The target was a DUF3634 family protein from Puniceicoccales.

Target sequence: MKIASTIRRFLPGTAFVIEIRQGEIRQHSSQKIPSPFLSTLKDKLESEAIESGAIYGVRQSNNITLAFSKEIPKNMRQPLLNTWHIHKQKFR

Starting nanobody, numbered sequentially along the chain: QVQLVESGGGLVQPRGSLRLSCAASGFTDEIIAMSWYRQAPGKEREMVSTISMFNGETNYSDSVKGRFTISRDNAKNTVYLHMNSLKPEDTAVYYCNAVFLYSSPWGQGTQVTVSS

Predicted complex (target, then binder):
């Protein structure tokens, strides 16, 4: 299974996609996603036994926020946003 | 599954205008983007325009920039392609495409013909 080709080339407003498949992450990004954010994400996914899903980096003016596929539990979303805000300025 | 229904195609004179619609129904919650493509006889299907379902940001092929506008109706899962200053080379079947993480289903298409 592989991500749709339009995501990689023509999806406006999306800075990255973090794919979760069989509990493992794969990032699709033109710039490096900060390692501390990825480490926290991996820990939370393992803790909640999340096997599949996606997290999208969404551009908003000079900022990047997150959007979540439905597989990402609602109680994980605000903590992940908080962690992203701590590290986001390392993502250019 | 999602169903995509295009409408609004037809015959129009050069320098005329048309508005295409694509209504999405069914499983629409996870749509990442909606796009318009077109295919002229004997040619490959090509991207025309895309709109993000996250923030409404748009992208256009160079051949349509300044003439076409993609927009979204927030109250409906419907996107539009406003086509102005139409040229004979815009003649094609126009297809709606919904982008999901692992798939990109297509509509049936709507014919646009710009008369010579």
């Amino acid at each position: 299974m592989k991500i749709a080709s339009t995501i990689r080339r023509f999806l406006p407003g999306t800075a990255f996609v973090i794919e979760i498949r069989q509990g493992e992450i794969r990032q699709h990004s033109s710039q490096k996603i900060p390692s501390p954010f990825l480490s926290t994400l991996k820990d939370k996914l393992e803790s909640e036994a999340i096997e599949s899903g996606a997290i999208y980096g969404v551009r908003q003016s000079n900022n990047i926020t997150l959007a979540f596929s439905k597989e990402i539990p609602k109680n994980m979303r605000q903590p992940l946003l908080n962690t992203w805000h701590i590290h986001k300025q390392k993502f250019r | 599954q999602v169903q995509l229904v295009e409408s609004g195609g037809g015959l129009v004179q050069p320098r005329g205008s048309l508005r295409l619609s694509c209504a999405a129904s069914g499983f629409t919650d996870e749509i990442i983007a909606m796009s318009w493509y077109r295919q002229a006889p004997g040619k490959e299907r090509e991207m025309v325009s895309t709109i993000s379902m996250f923030n409404g940001e748009t992208n256009y092929s160079d051949s349509v920039k300044g003439r076409f506008t993609i927009s979204r109706d927030n109250a409906k899962n419907t996107v539009y392609l406003h086509m102005n200053s139409l040229k004979p080379e815009d003649t094609a079947v126009y297809y709606c495409n919904a982008v999901f993480l692992y798939s990109s289903p297509w509509g049936q298409g709507t014919q646009v013909t710009v008369s010579s």

All structures here were computed, and every effect on binding is a prediction drawn from the modelled interface, with nothing measured.

## Trial 1: S52Y and Y102E

S52Y replaced a CDR2 serine that only grazed the target's Pro12. Y102E replaced a CDR3 tyrosine that lay against target residues Met1, Lys2, Ile3 and Glu19 and hydrogen-bonded to that glutamate. The pair was predicted to diminish binding sharply, and the starting nanobody remained the best design so far.

The variant could not be placed reliably on the target, so its contacts were unknown. A glutamate at 102 would have removed the ring and brought negative charge near the target's Glu19, though crowding at 52 was also plausible.

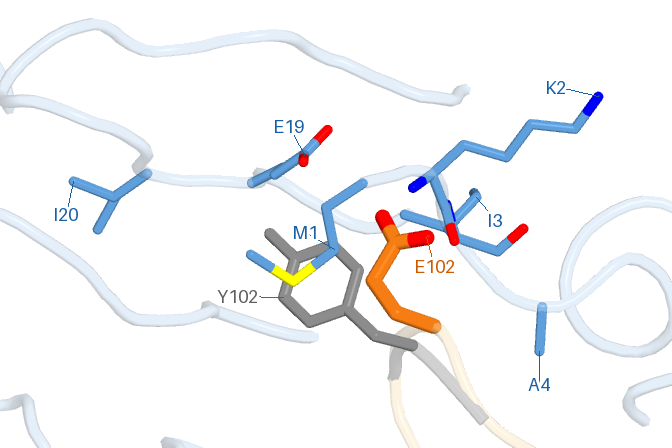
Y102E overlaid on the earlier pose near target Met1, Lys2, Ile3 and Glu19, with the old side chain gray, the new one orange and target residues blue. Only one of the repeated predictions is pictured each time, with dashes for its possible hydrogen bonds; the text counts only contacts that most of the models share.

## Trial 2: S52Y and E57Y

S52Y, at the binder's light contact with target Pro12, was now paired with E57Y, also in CDR2. Glu57 had rested on the target's Pro12 and Gly13 and hydrogen-bonded to the Gly13 backbone. This variant underperformed badly in silico and was dropped.

No dependable complex emerged. Both failures to this point shared Tyr52, which suggested too little room for a ring beside that target loop, but the effect of Tyr57 could not be separated.

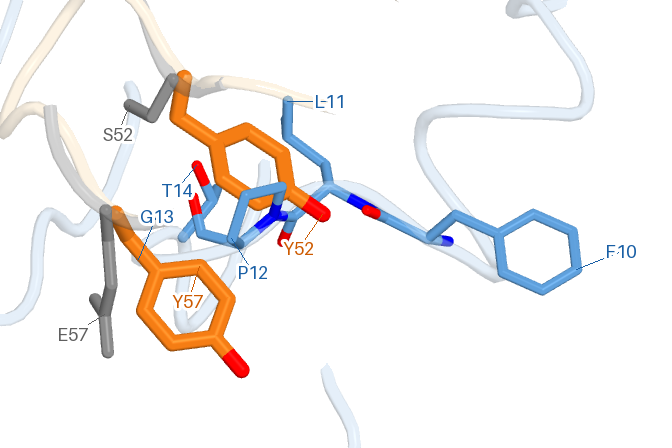
E57Y and S52Y on the earlier pose, beside target Leu11, Pro12 and Gly13.

## Trial 3: F27L and Y102L

F27L shortened a CDR1 residue that brushed the target's Lys70. Y102L put an aliphatic side chain where the tyrosine had met the target's N-terminus and Glu19. The design was predicted to bind far more weakly and was set aside.

Its position on the target was uncertain. Leucine is hydrophobic but offers neither a flat ring nor a hydroxyl, and since Phe27 had been peripheral, the loss of Tyr102 seemed the likelier cause.

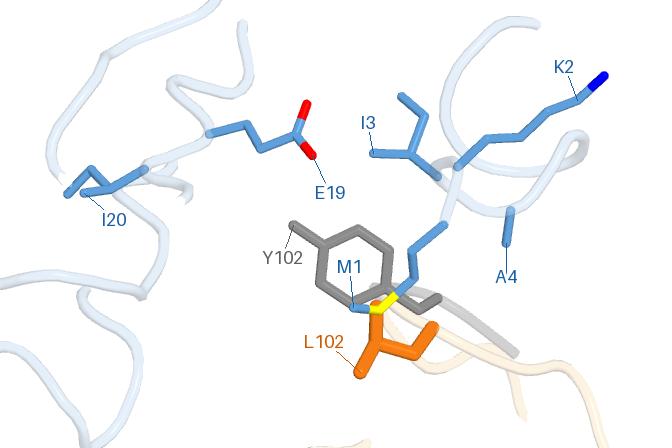
Y102L superimposed on the earlier pose, with target Met1 through Ala4 and Glu19.

## Trial 4: E30S and I32Y

Both substitutions fell in CDR1. Glu30 had touched the target's Ser69 and Lys70 and hydrogen-bonded to the Lys70 backbone, while Ile32 sat against target Ile7, Leu11 and Tyr56. E30S with I32Y was expected to hurt severely, so neither was kept.

No convincing binding mode was found. Serine may have been too short to reach the target's Lys70, or tyrosine too large and polar for the hydrophobic patch that isoleucine had occupied.

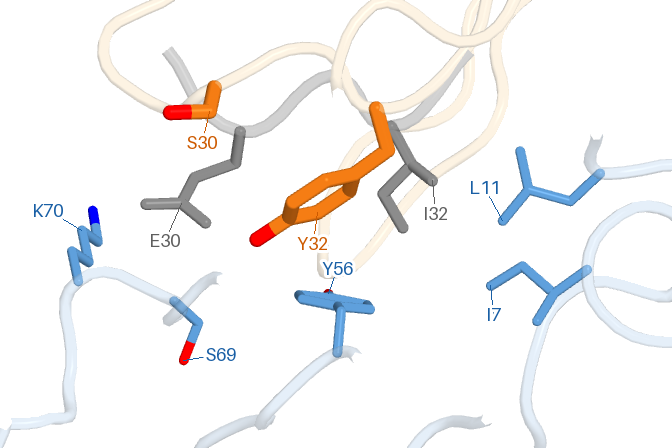
I32Y and E30S in the earlier pose, among target Ile7, Leu11, Tyr56, Ser69 and Lys70.

## Trial 5: I32F and V99L

I32F put a ring without a hydroxyl at the binder's contact with target Ile7, Leu11 and Tyr56. V99L lengthened a CDR3 valine that touched target Thr6 and Ile7. The combination was predicted to be strongly deleterious and went no further.

The modelled complex was again unreliable. Both substitutions preserved hydrophobicity, so shape was the more probable problem: two β-branched residues around the target's Ile7 had given way to larger ones.

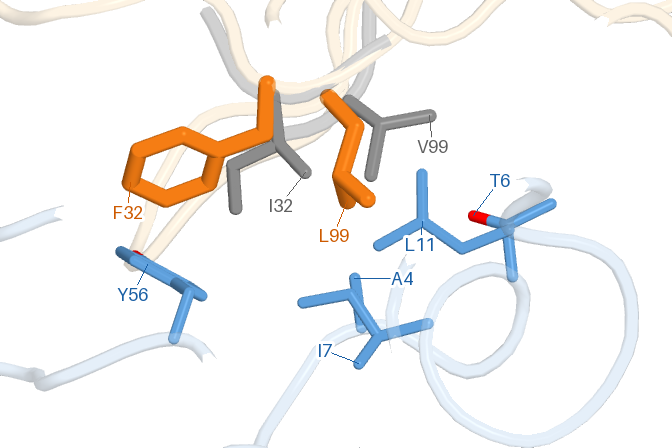
I32F and V99L mapped onto the earlier pose near target Thr6, Ile7, Leu11 and Tyr56.

## Trial 6: N55H and L101F

N55H altered a CDR2 asparagine that contacted the target's Val58 and hydrogen-bonded to the backbone of its Arg59. L101F altered a CDR3 leucine that touched target Ile3 and shared a backbone-to-backbone hydrogen bond with Ala4. In silico, the variant underperformed the start by a wide margin and was discarded.

It yielded no trustworthy contacts. Histidine may not have reproduced the amide's hydrogen-bond geometry, and a rigid ring at 101 may have fitted poorly beside the target's Ile3.

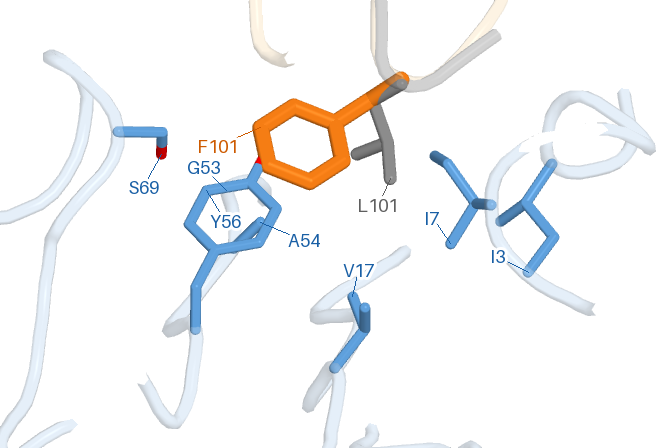
L101F laid onto the earlier pose, with target Ile3, Ile7, Val17, Ala54 and Tyr56.

## Trial 7: F54Y and N55I

F54Y added a hydroxyl to the CDR2 ring that lay against target Tyr56, Val58 and Ala67. Next door, N55I replaced the asparagine bonded to the target's Arg59 backbone. Together they were predicted to diminish binding greatly, and the best design so far was unchanged.

The variant had no well-defined placement. An isoleucine side chain cannot hydrogen-bond, and the hydroxyl at 54 might have been stranded against a nonpolar surface. Either could have accounted for the loss.

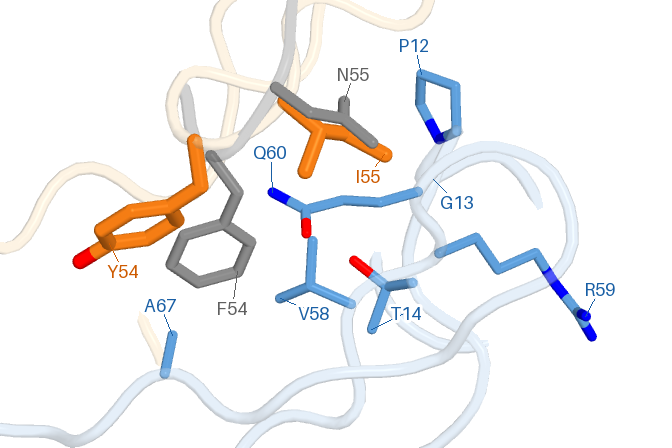
F54Y and N55I on the earlier pose, near target Val58, Arg59 and Ala67.

## Trial 8: I51F and L101G

I51F enlarged a CDR2 residue with no consistent target contact. L101G removed the side chain from the binder residue that met target Ile3 and Ala4. Much weaker binding was predicted, and both were left behind.

The complex could not be modelled with confidence. Glycine would have given up hydrophobic contact and loosened the backbone that bonded to the target's Ala4. Phe51 might also have disturbed CDR2 from within.

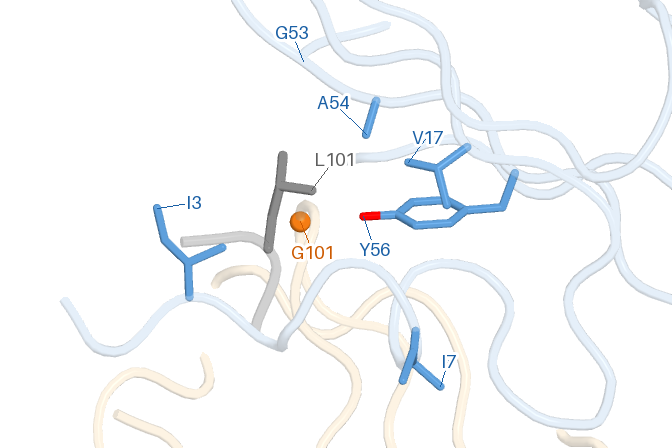
L101G with target Ile3, Ile7, Val17, Ala54 and Tyr56.

## Trial 9: S52D and E57N

S52D introduced a charge at the binder's slight contact with target Pro12. E57N shortened and neutralized the residue that had reached the target's Gly13 backbone. These substitutions were expected to hurt substantially and were not retained.

No reliable arrangement was obtained. Aspartate would be costly to bury beside the target's Leu11 and Pro12, and asparagine may have covered too little of that loop.

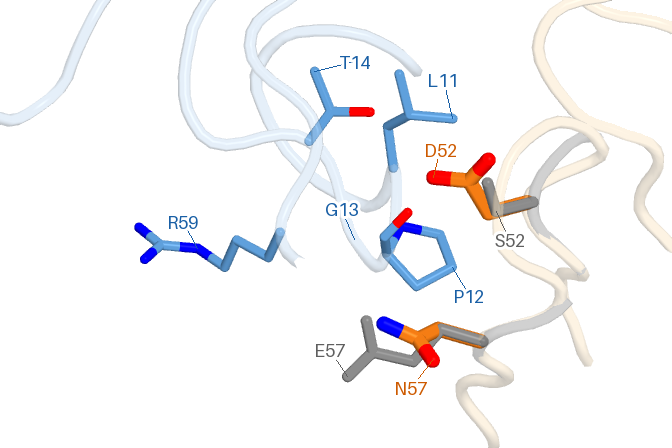
E57N and S52D overlaid on the earlier pose beside target Leu11, Pro12 and Gly13.

## Trial 10: I32F and Y102F

I32F returned to the binder's contact with target Ile7, Leu11 and Tyr56. Y102F kept the ring against the target's N-terminus but removed the hydroxyl available to Glu19. The pair was predicted to be highly deleterious, leaving the start in place.

Again the variant could not be positioned dependably. The result was consistent with a need for the hydroxyl at 102, but every ring tried at 32 had also failed, so the cause stayed ambiguous.

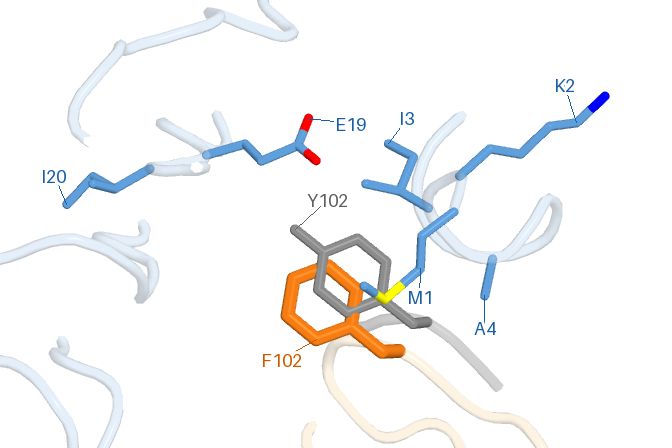
Y102F in the earlier pose, near target Met1, Lys2, Ile3 and Glu19.

## Trial 11: I51F and S52W

I51F and S52W enlarged adjacent CDR2 residues, of which Ile51 had no lasting target contact and Ser52 just reached target Pro12. The design underperformed heavily in silico and was dropped.

No credible complex resulted. Tyrosine, aspartate and tryptophan at 52 had now all appeared in failing variants, suggesting a position suited to something small and neutral. Phe51, however, had also been part of an earlier failure.

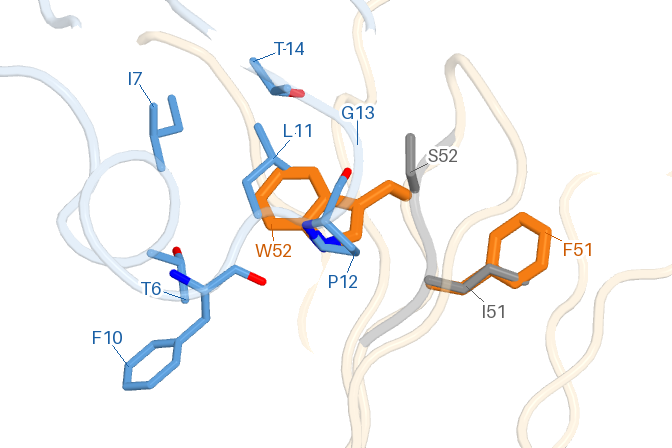
S52W and I51F superimposed on the earlier pose, with target Ile7, Phe10, Leu11 and Pro12.

## Trial 12: E57Y and L101M

E57Y replaced the CDR2 glutamate on target Pro12 and Gly13, and L101M replaced the CDR3 leucine at target Ile3 and Ala4. The pair was predicted to boost binding, and both were carried forward in the new best design so far.

Tyr57 still covered the target's Pro12 and Gly13 but hydrogen-bonded to the backbone of Ser61, while the binder's Asn55 picked up a bond to the Gly13 backbone. Met101 kept the Ile3 contact and the Ala4 backbone bond, and extended to target Val17, Ala54 and Tyr56. Elsewhere, the binder's framework Met47 met target Phe10, Tyr102 reached target Arg21, and Glu30 lost target Ser69.

Flexible, unbranched methionine probably entered a hydrophobic recess that leucine had not filled, and tyrosine offered a broad face for the proline. Neither could be credited alone. Still, Tyr57 was tolerated here, which cast more suspicion on Tyr52 in trial 2.

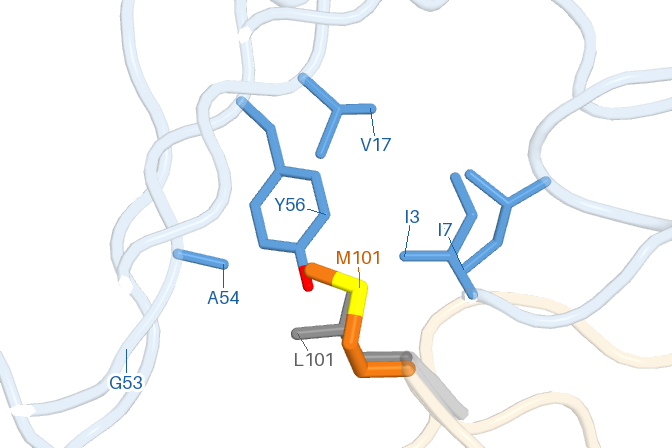
L101M among target Ile3, Val17, Ala54 and Tyr56.

## Trial 13: T50Q and N55F

T50Q lengthened a CDR2 threonine that touched target Pro12. N55F replaced the asparagine that contacted target Val58 and now hydrogen-bonded to the backbones of both Gly13 and Arg59. The variant was predicted to bind far more weakly than the trial 12 design, which stayed in place.

Its binding mode was unresolved. Phenylalanine could not have maintained the side-chain hydrogen bonds, and the earlier failures with histidine and isoleucine also pointed to a need for the small amide at 55. Crowding by Gln50 remained possible.

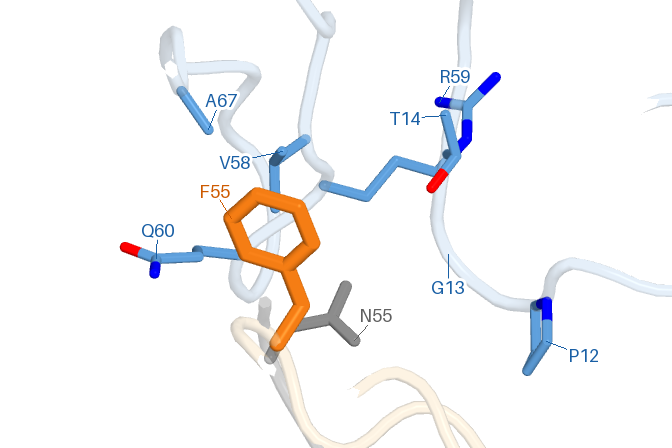
N55F laid onto the earlier pose near target Gly13, Val58 and Arg59.

## Trial 14: A33G and F100M

A33G trimmed a CDR1 alanine that by now only skimmed target Leu11. F100M replaced a CDR3 ring in marginal contact with target Ala4 and Ile7. This variant outperformed the best design so far in silico and took its place.

The new residues hardly engaged the target, with Gly33 grazing Leu11 and Met100 grazing Ile3 and Ile7. The main changes lay elsewhere. The binder's Glu30 traded its packing against target Lys70 for a salt bridge, Thr50 met target Phe10, and Ser52 settled against target Leu11. Binder Asn59 lost target Pro12, and Val99 lost target Thr6.

Contacts at the substituted sites did not explain the gain. Reduced bulk may have let the binder seat itself slightly differently.

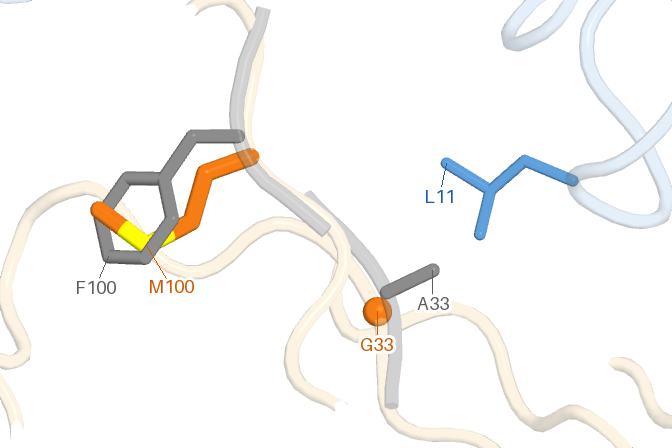
F100M and A33G with target Leu11.

## Trial 15: F27G and F54L

F27G removed a CDR1 ring that no longer had steady contact with the target. F54L shrank the CDR2 residue lying against target Leu11, Tyr56, Val58 and Ala67. The pair was predicted to be neutral, so the trial 14 design was retained.

Gly27 made no steady contact, and Leu54 kept the target's Tyr56 and Val58 but lost Leu11 and Ala67. The binder's Ser52 gained contact with target Pro12, Asn55 bonded to that proline's backbone, and Val99 reached target Leu11, perhaps compensating. The tolerance of Gly27 also made position 102 the stronger suspect in trial 3.

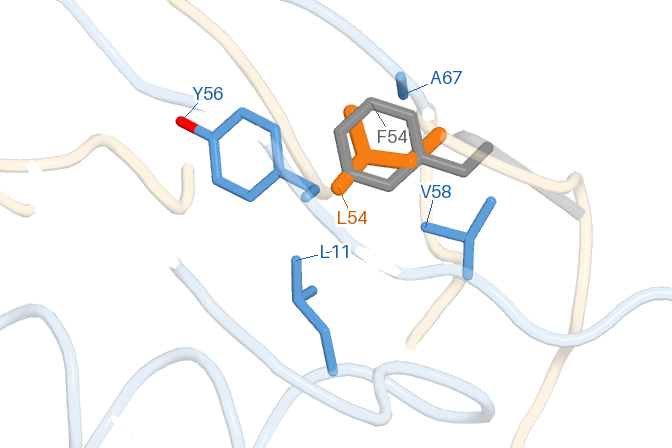
F54L near target Leu11, Tyr56, Val58 and Ala67.

## Trial 16: M53F and F54L

M53F changed a CDR2 methionine with no stable target contact, and F54L again replaced the ring on target Leu11, Tyr56, Val58 and Ala67. Predicted binding was essentially unchanged, and neither substitution was adopted.

Phe53 made no steady contact either, while Leu54 preserved the ring's partners this time. The binder's Ser52 and Asn55 again engaged target Pro12, and Tyr57 reached target Gln60, but Met47, Thr50 and Val99 all lost target Phe10. Gains and losses may have cancelled. Position 54 appeared to need hydrophobicity more than aromaticity.

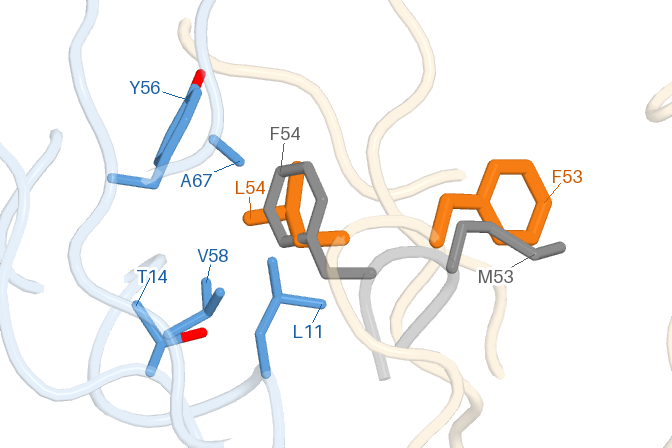
F54L and M53F with target Leu11, Tyr56, Val58 and Ala67.

## The best design and what the target wants

The best design overall came from trial 14 and carried A33G, E57Y, F100M and L101M. It was predicted to bind far more tightly than the start, although its modelled interface was only moderately confident.

Final sequence: QVQLVESGGGLVQPRGSLRLSCAASGFTDEIIGMSWYRQAPGKEREMVSTISMFNGYTNYSDSVKGRFTISRDNAKNTVYLHMNSLKPEDTAVYYCNAVMMYSSPWGQGTQVTVSS

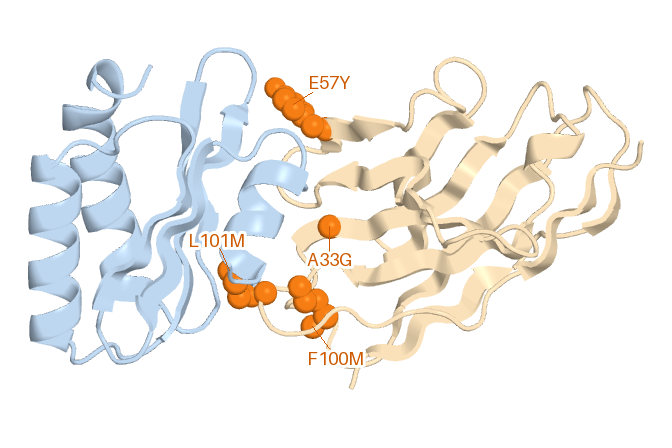
The whole final complex, with the target pale blue, the binder pale orange and side chains that differ from the start as orange spheres.

The predictions favored nonpolar side chains of moderate size on the target's hydrophobic face. In the final model, the binder's Ile32 lay against target Ile7, Leu11 and Tyr56, and Phe54 covered Leu11, Tyr56, Val58 and Ala67, with leucine an acceptable alternative. Flexible Met101 had settled against target Ala4, Ile7 and Tyr56. Binder Met47, Thr50 and Val99 gathered around target Phe10, while small, neutral Ser52 fitted against Leu11.

Around that face, the predictions favored specific polar partners: binder Asn55 for the backbones of target Gly13 and Arg59, Tyr57 to cover Pro12 and Gly13 and bond to the Ser61 backbone, and an acidic residue at 30 for Lys70. Reduced bulk at binder positions 33 and 100 was favored as a pair, whereas 27 and 53 tolerated change.

The predictions argued against rings at binder positions 32 and 51, bulk or negative charge at 52, phenylalanine or glycine at 101, and replacing Asn55. Tyr102 also looked worth keeping, since every variant lacking it failed, although it was not among the final model's main contacts. Because all substitutions were made in pairs, these preferences remain inferences, strongest where different variants at one position agreed.